How can a nanobody grip a patch of protein made largely of small side chains and exposed backbone? The target is an archaeal ferredoxin, and the site is a mostly nonpolar stretch of loops and alanine-rich helix, with acidic residues at its edge. Every structure and outcome here is computed, and none comes from a binding experiment.

Target sequence: MADENQITQTVNEQSQQSSKKYKIEHDRPNCIGCAACAAVAPDFWTMHEDGKSDIVGCKTRDDEWEELDIEEKNYQVNKEAADSCPVNVIHITNKETGEKII

Starting nanobody: ELQLVESGGGLVQAGGSLTVSCAASGRTFTILFMGWSRQAPGKERELVAGINSLGIPYYADTVKGRFTISRDNAKNTLYLQMNSLKPEDTAMYYCAAFASTGSRPYGWYWGQGTQVTVSG

Predicted starting complex, target first:
């Protein structure tokens, strides 16, 4: 039988991933630095010294894209940030359905 | 309130040049980004050039090497020098700014547009 402590930790990690229903992706190489996302959603977006934005607390992939899983309560403000991007480099996916929302 | 007013559009022959400008005016505003979007009949708007708060320009692939964007911060005026114009560049050109005013949070502001027609 699996260790009860190990089972509990695995369930908690899956539950936290489950509660983070959306994934934000940022095609940072193609970011043009308009700062709209950081102005709209300052808790999630900040401007880097190179003039591009970063997702606060993100993972950076090998292709320099950034990603972050977010809870439903944080979806709307990040959708507004994505909508404000004039080159559409911010993407949001519903992790439960696989739907690419933007 | 922030107003964006474009000027300089007109009719030009293919291979020719044209400069369009956008003057930003109003009470108390802060502009973080300015750019040019264009829209031809039946097509979606396309951001063709922009300049961020660090002065770093952006150009769409369709205009790279032919268009040059510049900004005079003292006059709050944006310029687009368009060279080697093609019939495909025919569109209404809209000035856009991401900005705030004293009474409103950051948002996108748009001018009325200036028509550029390239015959050829």

Each round mutates the template, meaning the best design so far, and is judged against it.

## Round 1: L32Y

In the binder's CDR1, Leu32 rests on target Ala35. What does L32Y do?

Prediction: The variant ranks worse. Tyr32 only grazes target Cys34 and Ala35, so the ring probably fits less snugly in this setting.

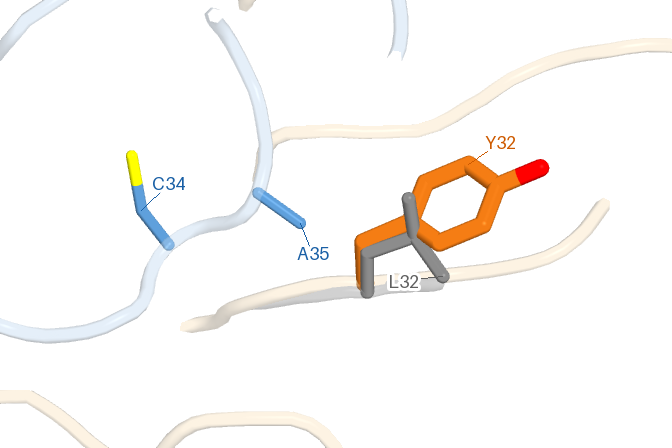
L32Y beside target Cys34 and Ala35, with the old side chain gray, the new one orange and target residues blue. Throughout, dashed lines are the polar contacts of just the one model drawn; the text follows the consensus of the predictions, so the two can differ.

## Round 2: S53R

Ser53, in CDR2, has no stable contact with the target. Does S53R matter?

Prediction: Predicted binding is improved, and S53R enters the template. Arg53 finds no lasting partner either, but binder Asn52 gains a hydrogen bond to the backbone of target Ile32, and binder Leu54 meets target Gly51. The benefit may come indirectly, through how the loop sits.

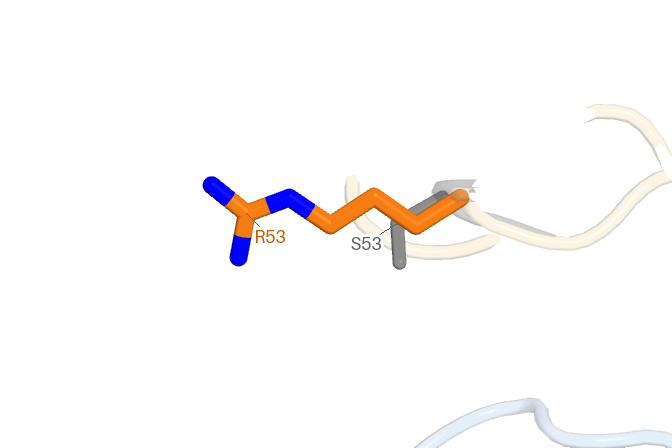
S53R, with no target residue near enough to draw.

## Round 3: L32Y and W108M

Leu32 touches target Ala35, while Trp108 in CDR3 lies against target Cys34 and Pro86 and hydrogen-bonds to the Ser84 backbone. How do L32Y and W108M fare together?

Prediction: The pair ranks far worse. No reliable pose emerges, so contacts cannot apportion the blame.

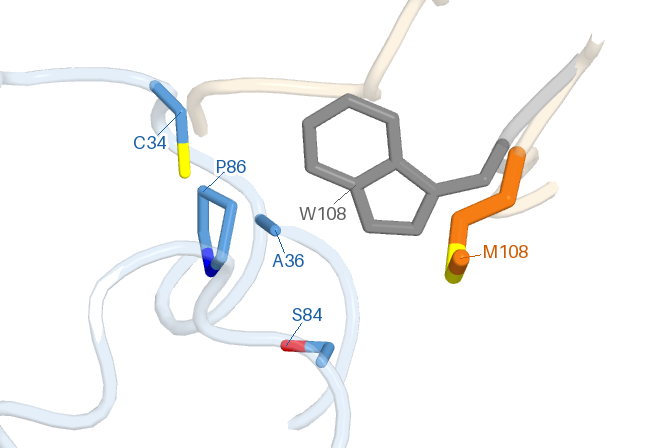
W108M laid onto the template's pose, with target Cys34, Ala36, Ser84 and Pro86.

## Round 4: W108M

What if W108M alone replaces the ring that engages target Cys34, Ser84 and Pro86?

Prediction: Predicted binding is greatly reduced. Met108 holds no consistent contact. Methionine cannot donate the indole's hydrogen bond, and in this template it apparently finds nothing to compensate.

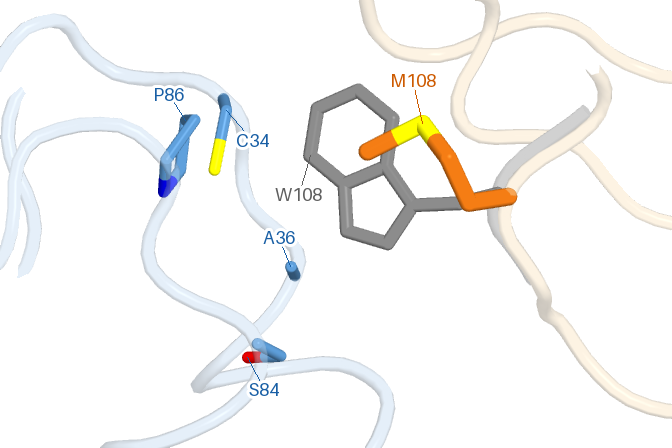
W108M with target Cys34, Ala36, Ser84 and Pro86.

## Round 5: L32Y

With Arg53 in the binder, Leu32 still sits on target Ala35. How does L32Y alone fare now?

Prediction: The predicted effect is strongly negative. Tyr32 again just brushes target Cys34 and Ala35, suggesting that the CDR2 mutation offers it no better seat.

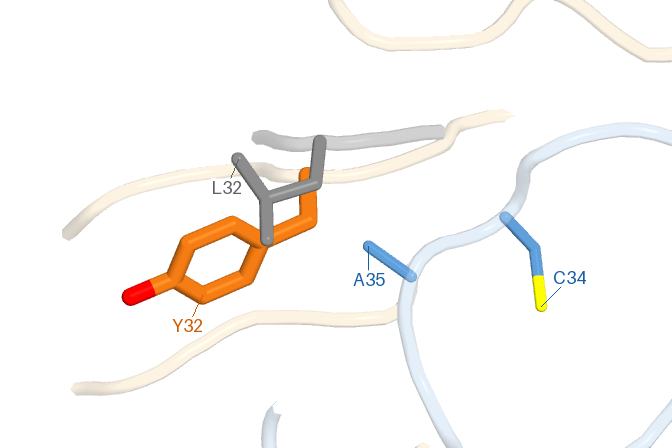
L32Y near target Cys34 and Ala35.

## Round 6: F33L

Phe33, in CDR1, covers target Ile32 and Cys34. What follows from F33L?

Prediction: This is a much poorer predicted binder, with no dependable pose. Leucine is also hydrophobic, so the ring's size or flat face probably matters against this target loop.

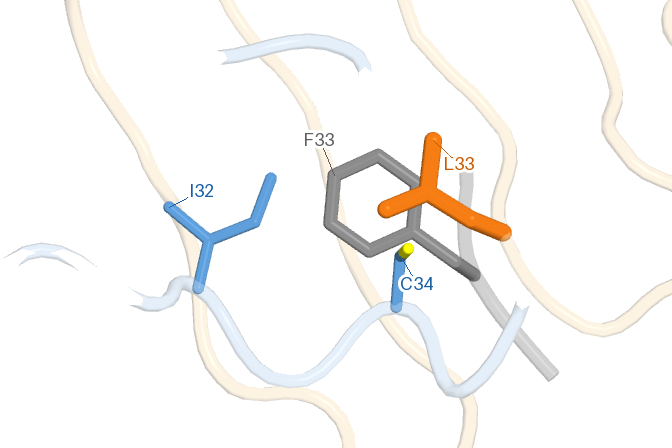
F33L with target Ile32 and Cys34.

## Round 7: F33V and Y58L

Phe33 contacts target Ile32 and Cys34, and Tyr58 in CDR2 contacts target Ile32 and Val87. What do F33V and Y58L do?

Prediction: The design ranks far worse and cannot be placed with confidence. Removing both rings around target Ile32 is a plausible cause, though their shares are not separated.

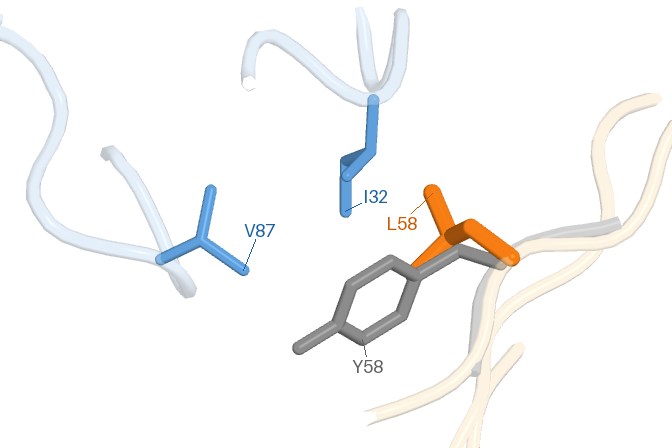
Y58L laid onto the template's pose, with target Ile32 and Val87.

## Round 8: F29S and F98T

Phe29 in CDR1 makes no regular target contact, while Phe98 in CDR3 leans on target Ala35, Ala36 and Ala39. What comes of F29S with F98T?

Prediction: The modelled interface improves, and both mutations are carried forward. Thr98 hydrogen-bonds to the backbone of target Cys34 and touches Ala36, while Ser29 remains unengaged. Binder Leu54 gains target Asp50, but binder Asn52 loses its hydrogen bond and binder Tyr106 leaves target Ala39. A small hydroxyl side chain may suit the exposed backbone, although F29S could also contribute.

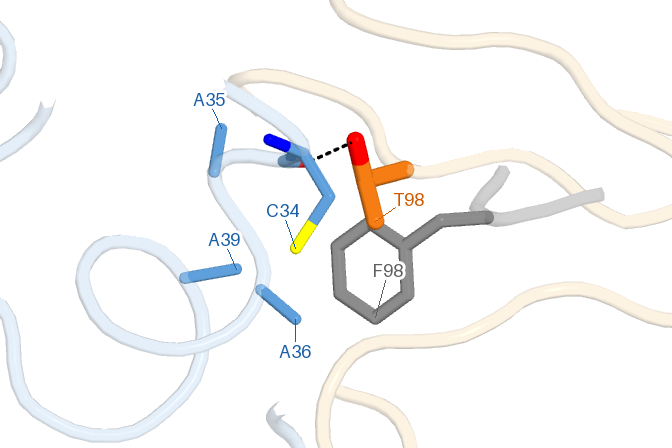
F98T with target Cys34, Ala35, Ala36 and Ala39.

## Round 9: R53E and Y58L

Arg53 skims target His48 and Glu49, and Tyr58 lies on target Ile32 and Val87. How does R53E with Y58L compare?

Prediction: Predicted binding is sharply reduced, and the pose is uncertain. Repulsion from target Glu49, loss of the tyrosine ring, or both could be responsible.

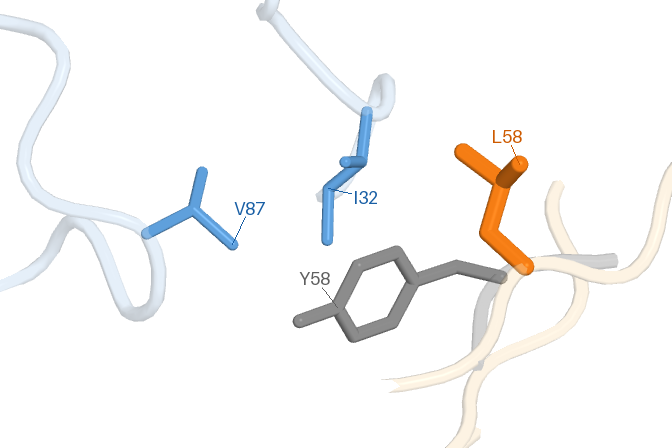
Y58L superimposed on the template's pose, beside target Ile32 and Val87.

## Round 10: L32Y

The template now has Ser29 and Thr98, with Leu32 still against target Ala35. What does L32Y do here?

Prediction: It ranks far worse. Tyr32 now reaches target Ala35 and Met47, binder Tyr106 gains target Ala38 and Ala39, and binder Thr98 moves from target Ala36 to Ala35. However, binder Trp108 loses target Cys34 and its hydrogen bond to Ser84. The tyrosine and tryptophan may favor incompatible seatings.

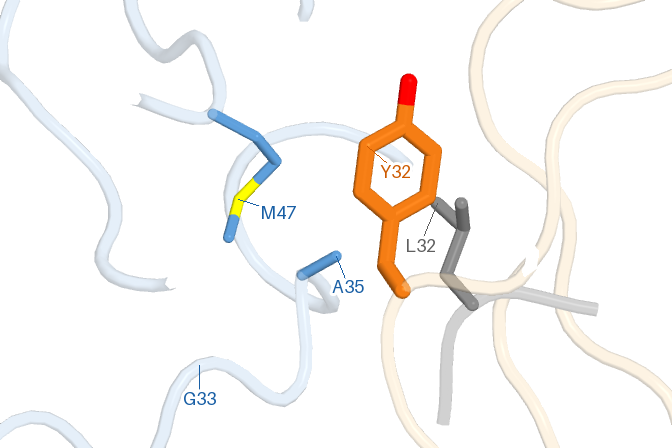
L32Y with target Gly33, Ala35 and Met47.

## Round 11: Y58E and Y106T

Tyr58 meets target Ile32 and Val87, and Tyr106 in CDR3 meets target Asp83 and Ser84. What happens with Y58E and Y106T?

Prediction: The modelled interface deteriorates badly. Glu58 keeps only target Ile32, and Thr106 hardly reaches target Ala39, which binder Pro105 now contacts. Lost aromatic surface or a charge beside nonpolar residues may explain it.

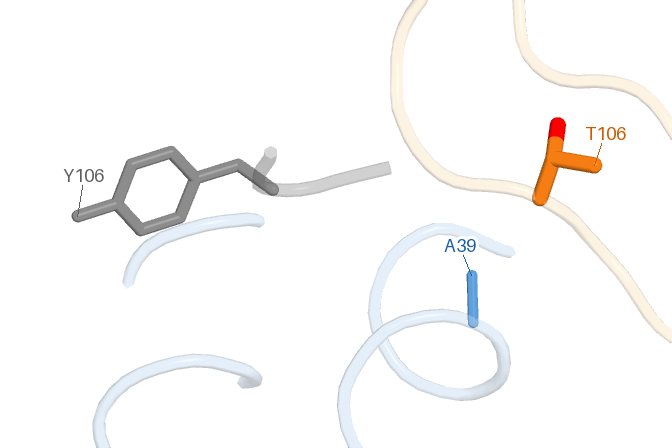
Y106T near target Ala39, with the old binder laid onto the new pose.

## Round 12: F33I and G107D

Phe33 presses on target Ile32 and Cys34, while Gly107 in CDR3 lightly brushes target Ala39 and Val40. What is the effect of F33I with G107D?

Prediction: The predicted effect is heavily negative, leaving no trustworthy pose. Branched isoleucine may substitute poorly for the ring, and aspartate would bring charge to a nonpolar surface.

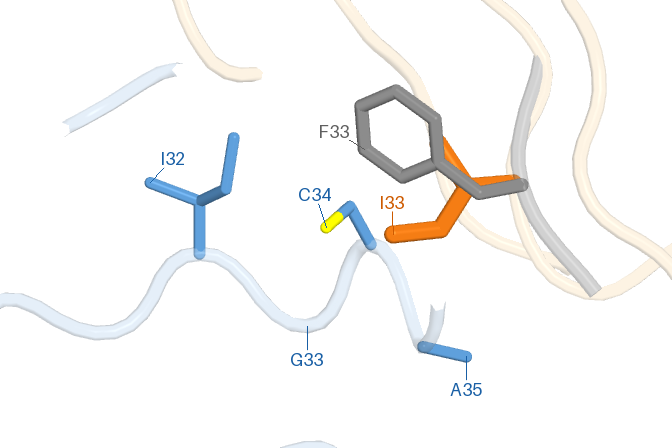
F33I laid onto the template's pose, with target Ile32, Gly33, Cys34 and Ala35.

## Round 13: N52W and G107W

Asn52 in CDR2 touches target Gly33, and Gly107 sits at the fringe of target Ala39 and Val40. What do N52W and G107W bring?

Prediction: The result is a far poorer predicted binder whose placement is unresolved. Either tryptophan may be too bulky where the proteins approach closely.

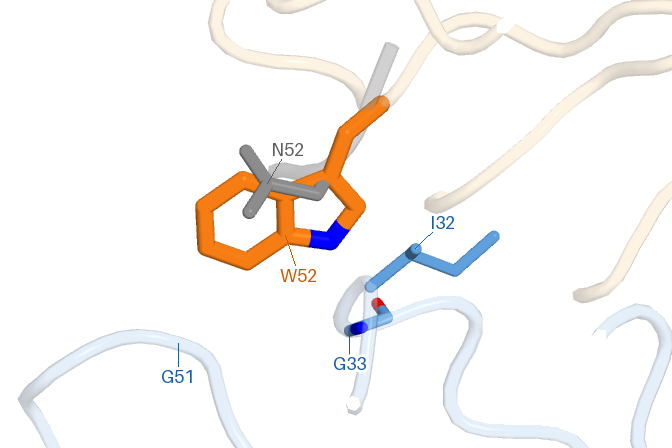
N52W with target Ile32, Gly33 and Gly51.

## Round 14: R53F

Arg53 makes only glancing contact with target His48 and Glu49. How does R53F fare?

Prediction: It ranks far worse, with Phe53 scarcely touching target Gly51. The contacts do not explain so large a drop, though arginine's charge may complement the acidic edge from a distance.

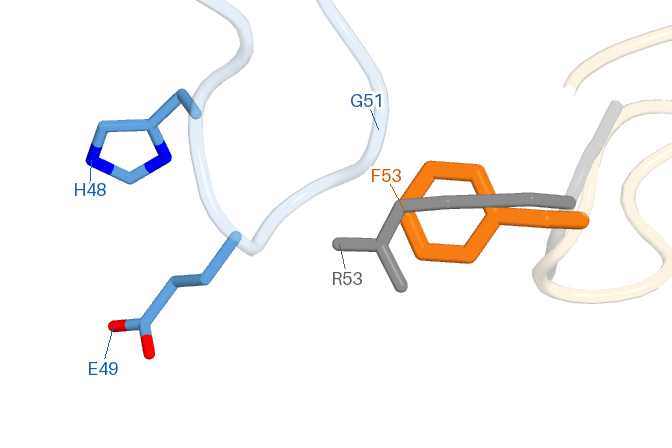
R53F with target His48, Glu49 and Gly51.

## Round 15: L54Y and T98F

Leu54 in CDR2 rests on target Asp50 and Gly51, while Thr98 bonds to the backbone of target Cys34 and touches Ala36. What follows from L54Y with T98F?

Prediction: Predicted binding is much reduced, and the pose shifts. Tyr54 has no stable partner, and Phe98 meets target Ala36 and Ser84 without the hydrogen bond. Binder Trp108 loses target Cys34 and Ala36. Binder Asn52 bonds to the backbone of target Gly33 and binder Tyr106 regains target Ala39, apparently too little to compensate.

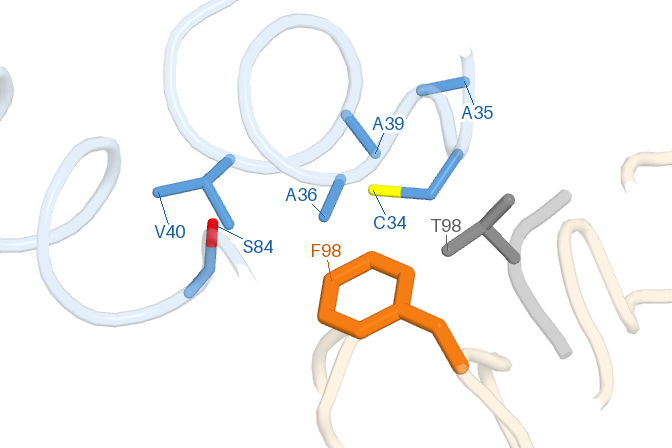
T98F with target Cys34, Ala35, Ala36, Ala39, Val40 and Ser84.

## Round 16: F33L and Y58L

Phe33 and Tyr58 share target Ile32, and also touch target Cys34 and Val87 respectively. What do F33L and Y58L do?

Prediction: The variant ranks far worse, without a well-defined pose. As in round 7, aliphatic side chains seem unable to replace this pair of rings.

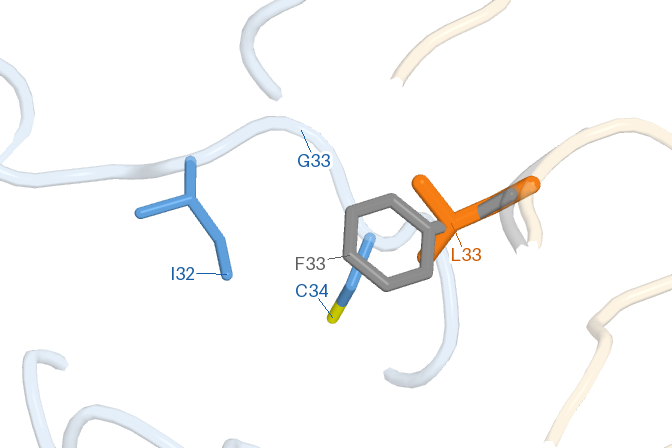
F33L laid onto the template's pose, with target Ile32, Gly33 and Cys34.

## Round 17: L32Y and W108M

Leu32 touches target Ala35, while Trp108 contacts target Cys34, Ala36 and Pro86 and bonds to the Ser84 backbone. How do L32Y and W108M fare on this template?

Prediction: The design ranks better and becomes the template. Tyr32 spans target Ala35 and Met47, and Met108 settles on target Ala36 and Ala39. Binder Phe33 adds target Gly33, binder Tyr106 adds target Ala38, and binder Thr98 trades target Ala36 for Ala35, while binder Leu54 loses target Gly51.

Only W108M separates this design from that of round 10, so flexible methionine probably accommodates the seating that Tyr32 favors. The same pair ranks far worse in round 3, which implies a dependence on F29S, F98T or both.

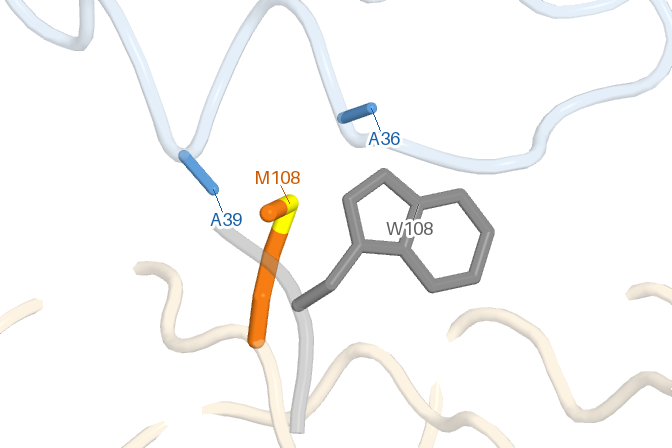
W108M by target Ala36 and Ala39, with the old binder laid onto the new pose.

## Round 18: T98F and G107H

Thr98 bonds to the backbone of target Cys34 and contacts Ala35, while Gly107 grazes target Ala39. What comes of T98F with G107H?

Prediction: The modelled interface deteriorates severely. Phe98 lies on target Cys34, Ala35 and Ala36 without the hydrogen bond, and His107 finds no steady partner. Binder Tyr32 loses target Ala35, and binder Met108 loses target Ala36 and Ala39. The added bulk may push these neighbors off the target.

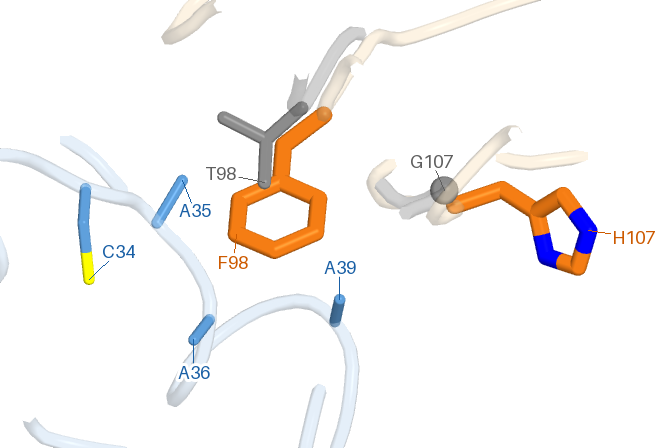
T98F and G107H with target Cys34, Ala35, Ala36 and Ala39.

## What does this target want from a binder?

The best design comes from round 17 and carries F29S, L32Y, S53R, F98T and W108M. It ranks far better than the start, with a confidently predicted interface.

Final sequence: ELQLVESGGGLVQAGGSLTVSCAASGRTSTIYFMGWSRQAPGKERELVAGINRLGIPYYADTVKGRFTISRDNAKNTLYLQMNSLKPEDTAMYYCAATASTGSRPYGMYWGQGTQVTVSG

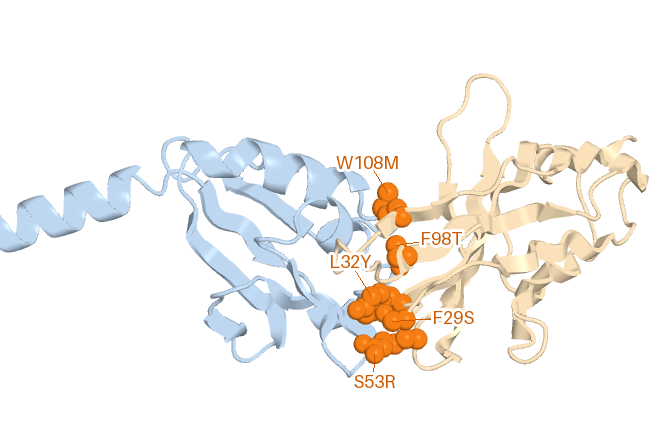
The final complex, with the target pale blue, the binder pale orange and side chains that differ from the start as orange spheres.

The predictions favor aromatic rings at binder positions 33 and 58, covering target Ile32 to Cys34 and Val87, although only position 33 is tested alone. Framework Leu47, never mutated, rests on target Pro86. In CDR2, arginine is preferred to serine or phenylalanine at 53 and ends up against target Gly51, with Leu54 on target Asp50.

Near the target helix, the favored binder has a small hydrogen-bonding residue, Thr98, at the backbone of target Cys34. Binder Tyr106 covers target Ala38, Ala39, Thr46 and Met47, hydrogen-bonding to Thr46 and the Met47 backbone. The binder's aromatic Tyr32 and flexible Met108 are favored as a pair, once Ser29 and Thr98 are present.

The predictions disfavor aliphatic replacements for binder Phe33, and Tyr32 alongside Trp108. Variants with extra bulk at binder positions 52, 54 or 107, or acidic residues at 53, 58 or 107, also fare poorly, though always with a second mutation that may share the blame.